The target is COMM domain-containing protein 6 from Actinopteri.

Target sequence: MELSSDVAVVENIGKLPSDMFEGTCHEILLHLEGKRSAVDVVENYQKFQRAGMTLDWKAVQDIIRLLLFNFRSAAKTKLTADGLVTKLGECSSKWSKSALQVMHQLWTEHGSLVQTHQELQAVASIGQLVDIQWKLGMAVSSDTCRSLNSPYISVLMKIADTSGEISYKSFEMTVLQFQNFYRQFKEIASVLETV

Starting binder sequence: SFVSLAKLQLETLQDIAKKFKDTPEYKEGQKLARLAAKLIAKLEELEEEDDDGDEDIEEEIEEIEEEIEILLNQYFKIILKIMNRKKKKLNQ

Predicted starting complex, target first:
Amino acid sequence: MELSSDVAVVENIGKLPSDMFEGTCHEILLHLEGKRSAVDVVENYQKFQRAGMTLDWKAVQDIIRLLLFNFRSAAKTKLTADGLVTKLGECSSKWSKSALQVMHQLWTEHGSLVQTHQELQAVASIGQLVDIQWKLGMAVSSDTCRSLNSPYISVLMKIADTSGEISYKSFEMTVLQFQNFYRQFKEIASVLETV
Amino acid sequence: SFVSLAKLQLETLQDIAKKFKDTPEYKEGQKLARLAAKLIAKLEELEEEDDDGDEDIEEEIEEIEEEIEILLNQYFKIILKIMNRKKKKLNQ
């Protein structure tokens, strides 16, 4: 998954005062971690207009879309704050230093929360998980001369969609990925405990 | 290792099951958990006895590992049944 660094959008981000850019990023991150139901594009547009910015409606929408996309992608690929800003800088030289510093700071503070919430939403959106089967296996790396093996977990999921139709999905997971799956499942169970 | 993964899975499933003690499936789940725990303990004992990769011990280890997988998968299925019932209730 690549990050987006559309030159026109990145240049418009550079026009924003650092405190306004930080506020917009923070709002987006609160949304992505589940603490806000939506990002208010109208409010952001009006805020920028009151500050004397010349960005039109489409430019503001594109900024918000680019930021949503990049933070979601960073969560999905589990980027560190350093990794995120390095990749953004590699995609475009037009990123201002101050914009990257804001993104670095906020991803340091919010990245793990966004990652957790995005994983929970993925589980909730795949339909009704009806059954699971796992089996521990050992992978042999073709890039090593050693006899050491890497463990993996083969997971078969049985999923019912909203119409009741059954589908099966097969995954290969590292031990860490499997542990993260179970941790997420435990969090869902805590929500359901009160129902 | 298999033992470490099985212990983690069992502990996690038991933590989840405790949240749903008021369900008819809870006792069935606890029976599976006790059986899995006994087999995990047996597996640890066999792994300590396996000094030279004894073929008979290794075969018994594989059989116990398969049985543990079956029990834990059954336990997970019970928990999914509870959680799906609760999820439907939440969406109403």

All structures and outcomes here are model-based predictions, and none has been tested experimentally.

The first step, L13N in the binder's first helix, is predicted to be neutral for binding. The leucine lies against the target's Y182, which the asparagine only grazes, so this hydrophobic contact seems dispensable. We keep the starting design.

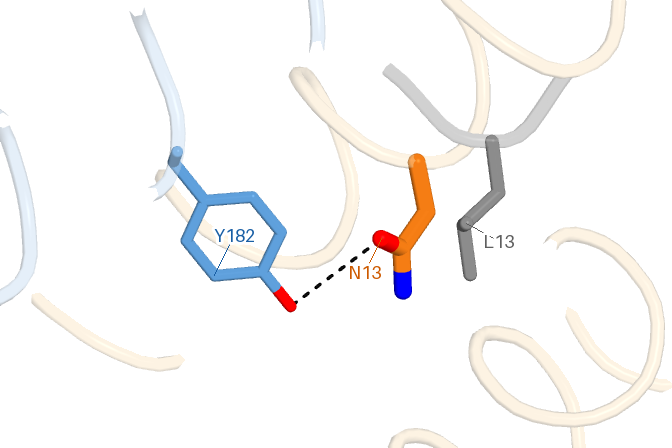
L13N beside target Y182, with the old side chain gray, the new one orange and the target's residues blue. These views use one predicted model apiece and draw its polar contacts as dashes; the text goes by what most predictions agree on, which may be fewer bonds.

In the model, F76W in the third helix seems inconsequential for binding. Both rings sit against the target's I132, F181, Y182 and F185. This hydrophobic patch apparently has room for an indole but offers it no new partner, and F76 stays.

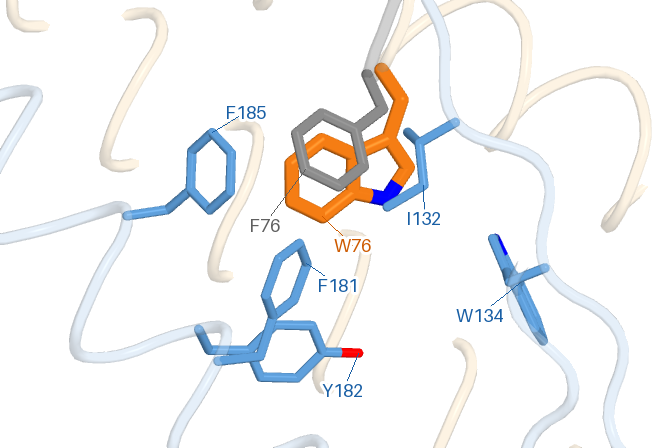
F76W with target I132, W134, F181, Y182 and F185.

The N84W variant is predicted to bind worse. In the third helix, the asparagine touches the target's Q128 and hydrogen-bonds to the backbone of L129. Tryptophan rests against both residues but loses the bond, likely a poor trade beside a strand with an available backbone polar group.

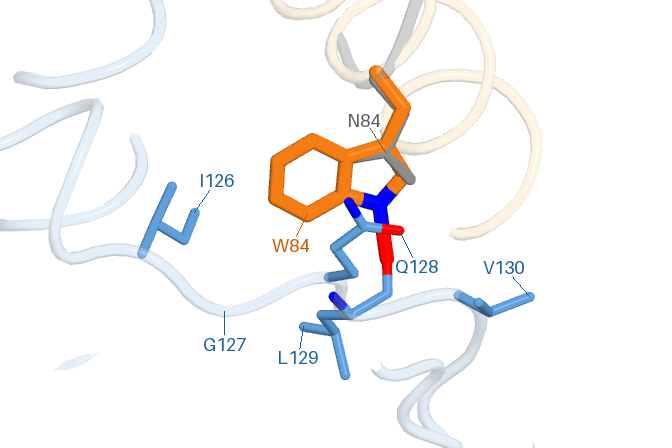
N84W along target residues I126 to V130.

Applied to this binder, S1W is predicted to be detrimental. The N-terminal serine hardly reaches the target's L136, while tryptophan settles against P151. At the far end of the interface, binder K86 and K89 lose interactions with target V195, so the new contact may come at the price of a slight shift in seating.

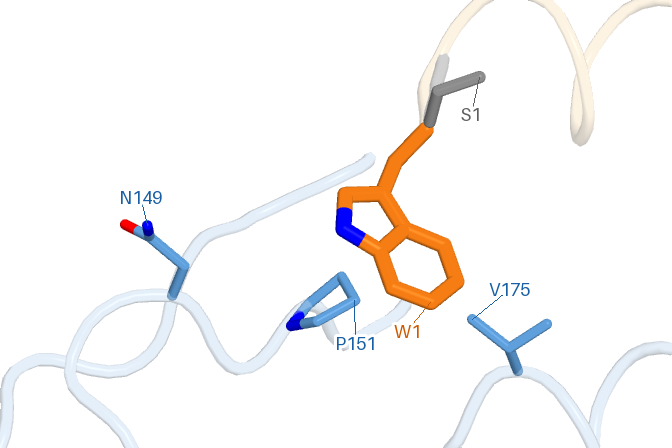
S1W with target N149, P151 and V175.

I16L, in the first helix, appears to make no difference to predicted binding. Isoleucine meets F185, K186 and A189 on a target helix; leucine, of the same size, keeps the first two. That seems sufficient, but I16 stays.

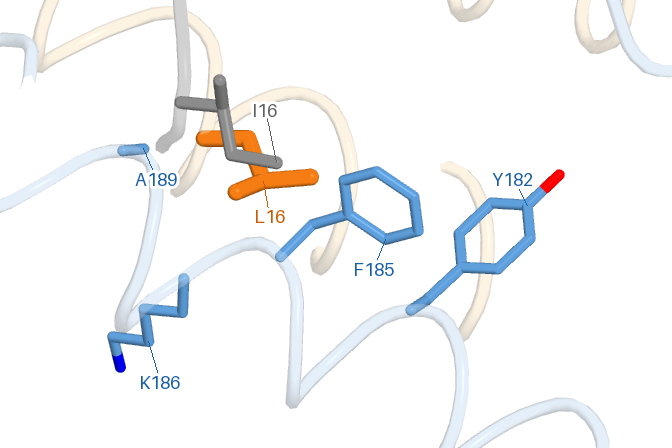
I16L with target Y182, F185, K186 and A189.

The T12V variant is expected to bind about equally well. Threonine and valine have nearly the same shape, and both lean from the first helix onto the target's Y182. The hydroxyl seems to contribute little, and the change is not kept.

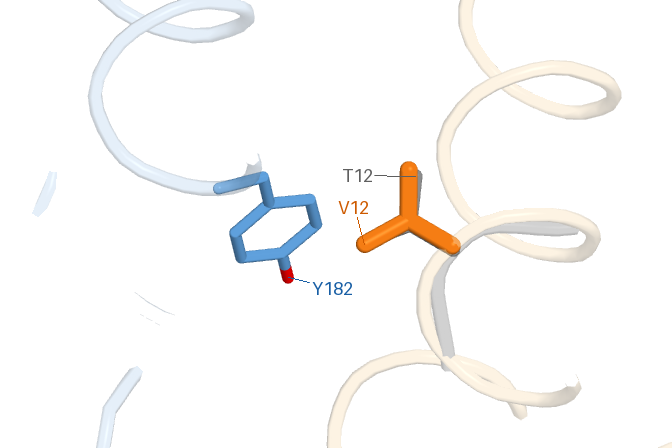
T12V beside target Y182.

I16Y is predicted to be strongly detrimental to binding. Tyrosine keeps the target's F185 and K186 and adds a hydrogen bond to the backbone of Y182, but contact with A189 goes, as does the salt bridge from binder D15 to K186. Since leucine also gives up A189 without harm, the ring's bulk is the likelier culprit.

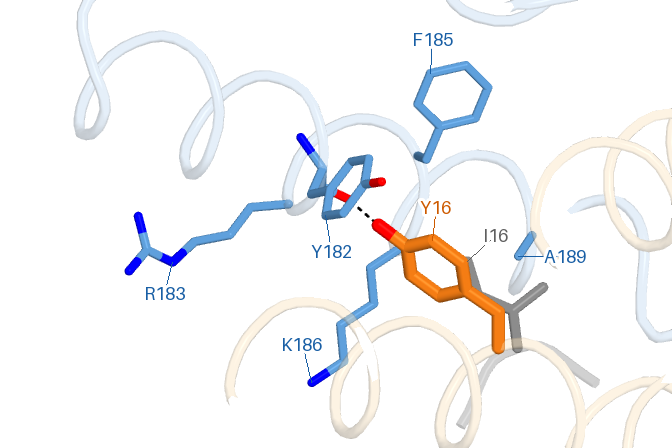
I16Y with target Y182, R183, F185, K186 and A189.

Placed in the best design so far, still the starting one, F20K looks unfavorable to computed binding. The phenylalanine, in the first helix, covers the target's A189 and L192. Lysine abandons both and only brushes E193, while the neighboring binder K19 loses its packing on A189 and S190. A possible charge pairing seems no substitute for hydrophobic cover.

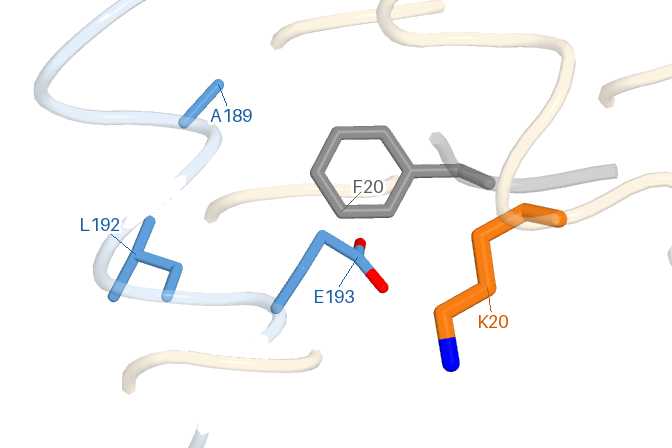
F20K with target A189, L192 and E193.

The M83F variant should bind about equally well, according to the prediction. From the third helix, methionine nestles among the target's F185, I188, A189 and L192. Phenylalanine keeps them all and reaches I126, but binder K19 loses its hydrogen bond to S190. Gains and losses may cancel, and M83 stays.

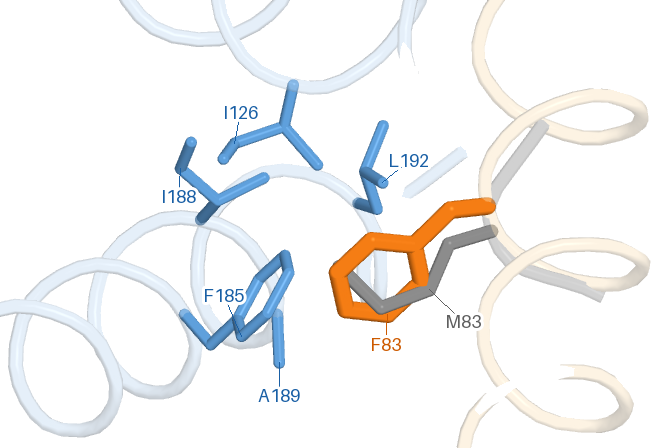
M83F with target I126, F185, I188, A189 and L192.

N73H, also in the third helix, is predicted to be neutral. The asparagine touches the target's Q133 and hydrogen-bonds to W134, including its backbone. Histidine keeps Q133 and bonds to D131 instead. One polar attachment to this strand can apparently replace another, though we retain N73.

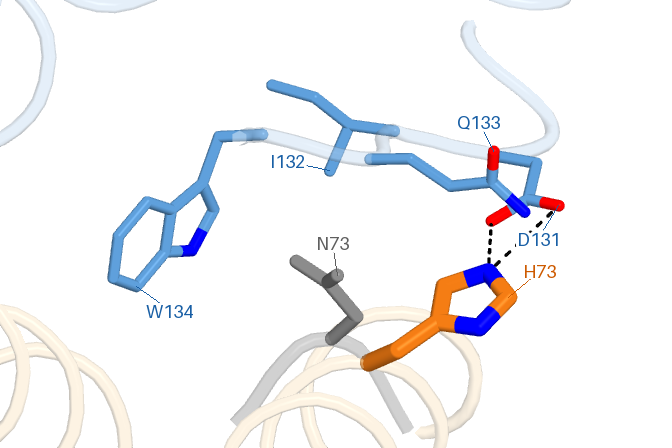
N73H along target D131, I132, Q133 and W134.

R34K seems inconsequential for modelled binding. This position in the second helix makes no lasting contact with the target as either residue, and the positive charge is conserved. The change is set aside.

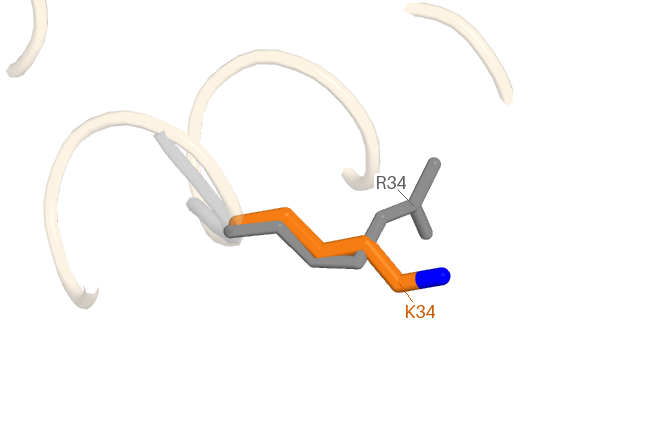
R34K, with no target residue close enough to be drawn.

The D15I variant is expected to bind much as before. The aspartate, in the first helix, forms a salt bridge with the target's K186, which isoleucine scarcely reaches. That bridge therefore looks expendable, but with nothing gained D15 stays.

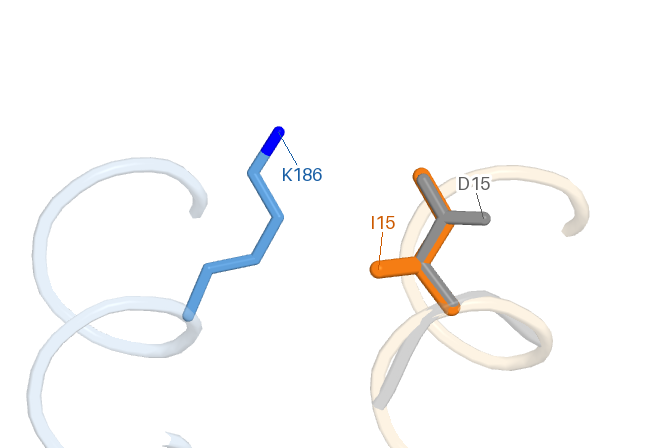
D15I beside target K186.

Applied to this binder, Q9E is predicted to be neutral. From the first helix, both side chains contact and hydrogen-bond to the target's W134 and Y182, as suits groups that can accept bonds from an indole and a phenol. Binder N73 loses its bonds to W134 without evident net cost. We keep Q9.

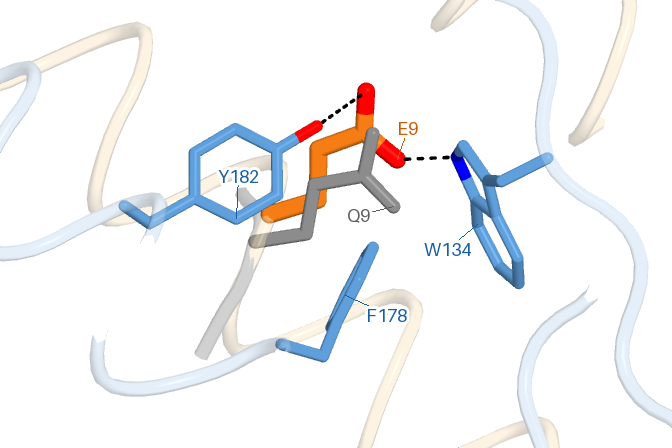
Q9E with target W134, F178 and Y182.

In the model, I16W appears highly unfavorable to binding. Tryptophan retains the target's F185 and K186 and exchanges A189 for Y182, which alone hardly explains the drop. Taken with tyrosine and leucine, it suggests that this site takes a medium aliphatic side chain but is too tight for a large ring.

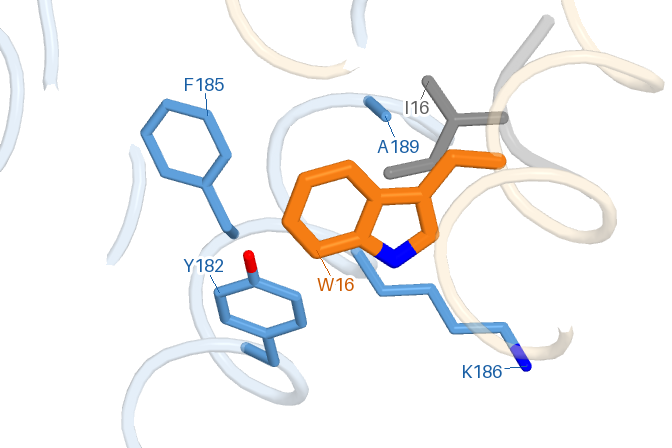
I16W with target Y182, F185, K186 and A189.

The N84K variant is predicted to bind better. Lysine gives up the target's Q128 but, unlike tryptophan, preserves the hydrogen bond to the L129 backbone, which its flexible chain may reach more comfortably than asparagine does. Elsewhere, binder L5 and L8 pick up target V175 and F178 while a few other contacts lapse, so the cause is uncertain. This becomes the best design so far.

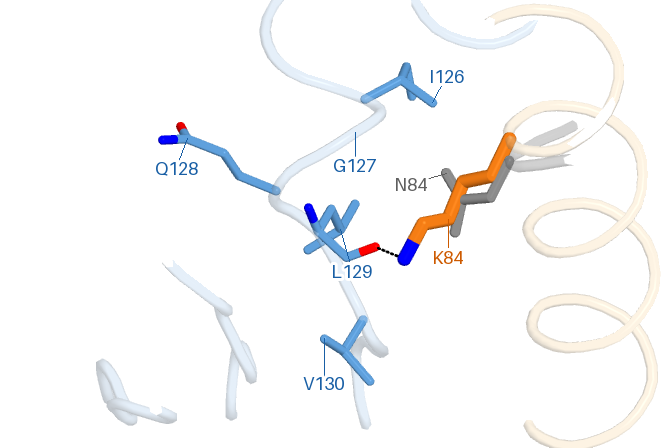
N84K along target residues I126 to V130.

On that background, N73A is predicted to be severely detrimental. The asparagine here hydrogen-bonds to the target's Q133 and the W134 backbone; alanine makes no stable contact, and the binder adopts a different pose. Given that histidine was tolerated, a polar side chain able to reach this strand probably helps hold the binder in register.

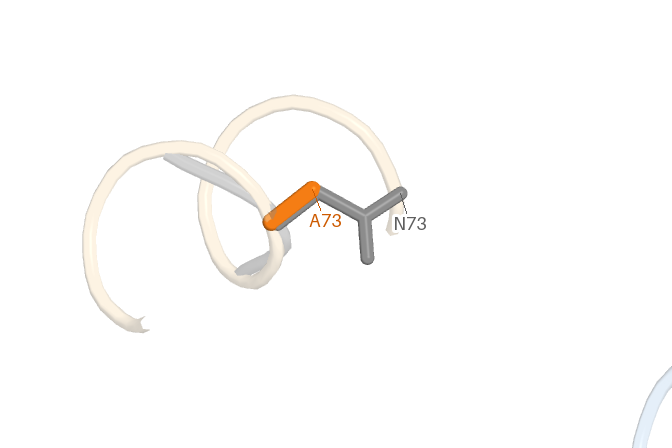
N73A, with the old binder laid onto the new pose and no target residue close enough to be drawn.

L90Q, placed in the best design so far, seems inconsequential for predicted binding. At the end of the third helix, both residues touch the target's terminal V195. This peripheral contact apparently does not require a hydrophobic side chain, and L90 stays.

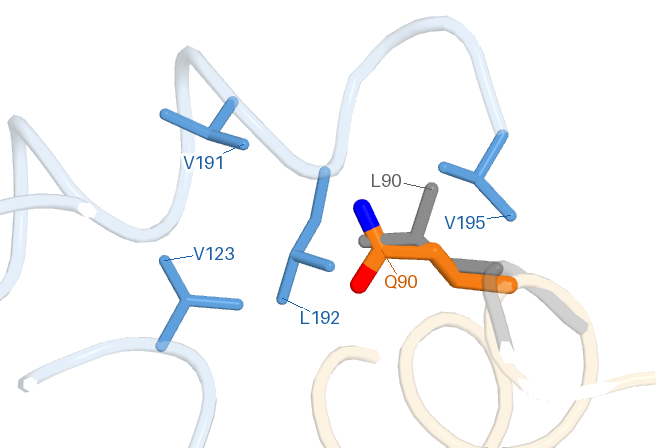
L90Q with target V123, V191, L192 and V195.

The T12A variant is expected to bind better. Alanine still touches the target's Y182, and new contacts form from binder K19, N73 and L80 to target K186, W134 and F185, respectively, while binder L8 and I16 lose F178 and A189. Since valine was neutral, the benefit plausibly comes from removing the branched side chain, which could ease the fit against Y182 and stabilize the helix. The change is kept.

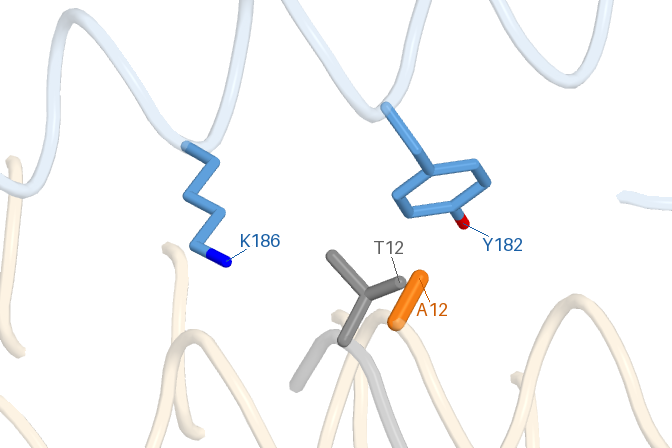
T12A with target Y182 and K186.

The best design overall carries N84K and T12A. It is predicted to bind far better than the starting design, with a confidently modelled interface.

Final binder sequence: SFVSLAKLQLEALQDIAKKFKDTPEYKEGQKLARLAAKLIAKLEELEEEDDDGDEDIEEEIEEIEEEIEILLNQYFKIILKIMKRKKKKLNQ

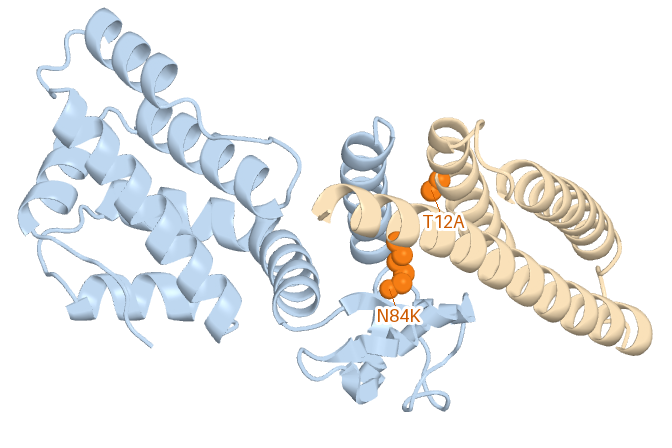
The whole final complex, with the target pale blue, the binder pale orange and the side chains that differ from the start as orange spheres.

For this target, the predictions favor a binder that covers the hydrophobic face of the helix bearing Y182, F185, A189 and L192 while hydrogen-bonding to the adjacent strand. On the binder, hydrophobic residues at 20, 76 and 83 supply much of that cover, with room for tryptophan at 76 or phenylalanine at 83. Position 16 does best with isoleucine or leucine, and position 12 with a small alanine. Along the strand, position 73 calls for a hydrogen-bonding residue such as asparagine or histidine, and position 84 for one that bonds to the target's L129 backbone, with lysine the best tried.

Binder positions 9, 13, 15, 34 and 90 each tolerate the substitution tried there. The predictions argue against large aromatics at 16, tryptophan at 1 or 84, lysine in place of F20, and trimming N73 to alanine.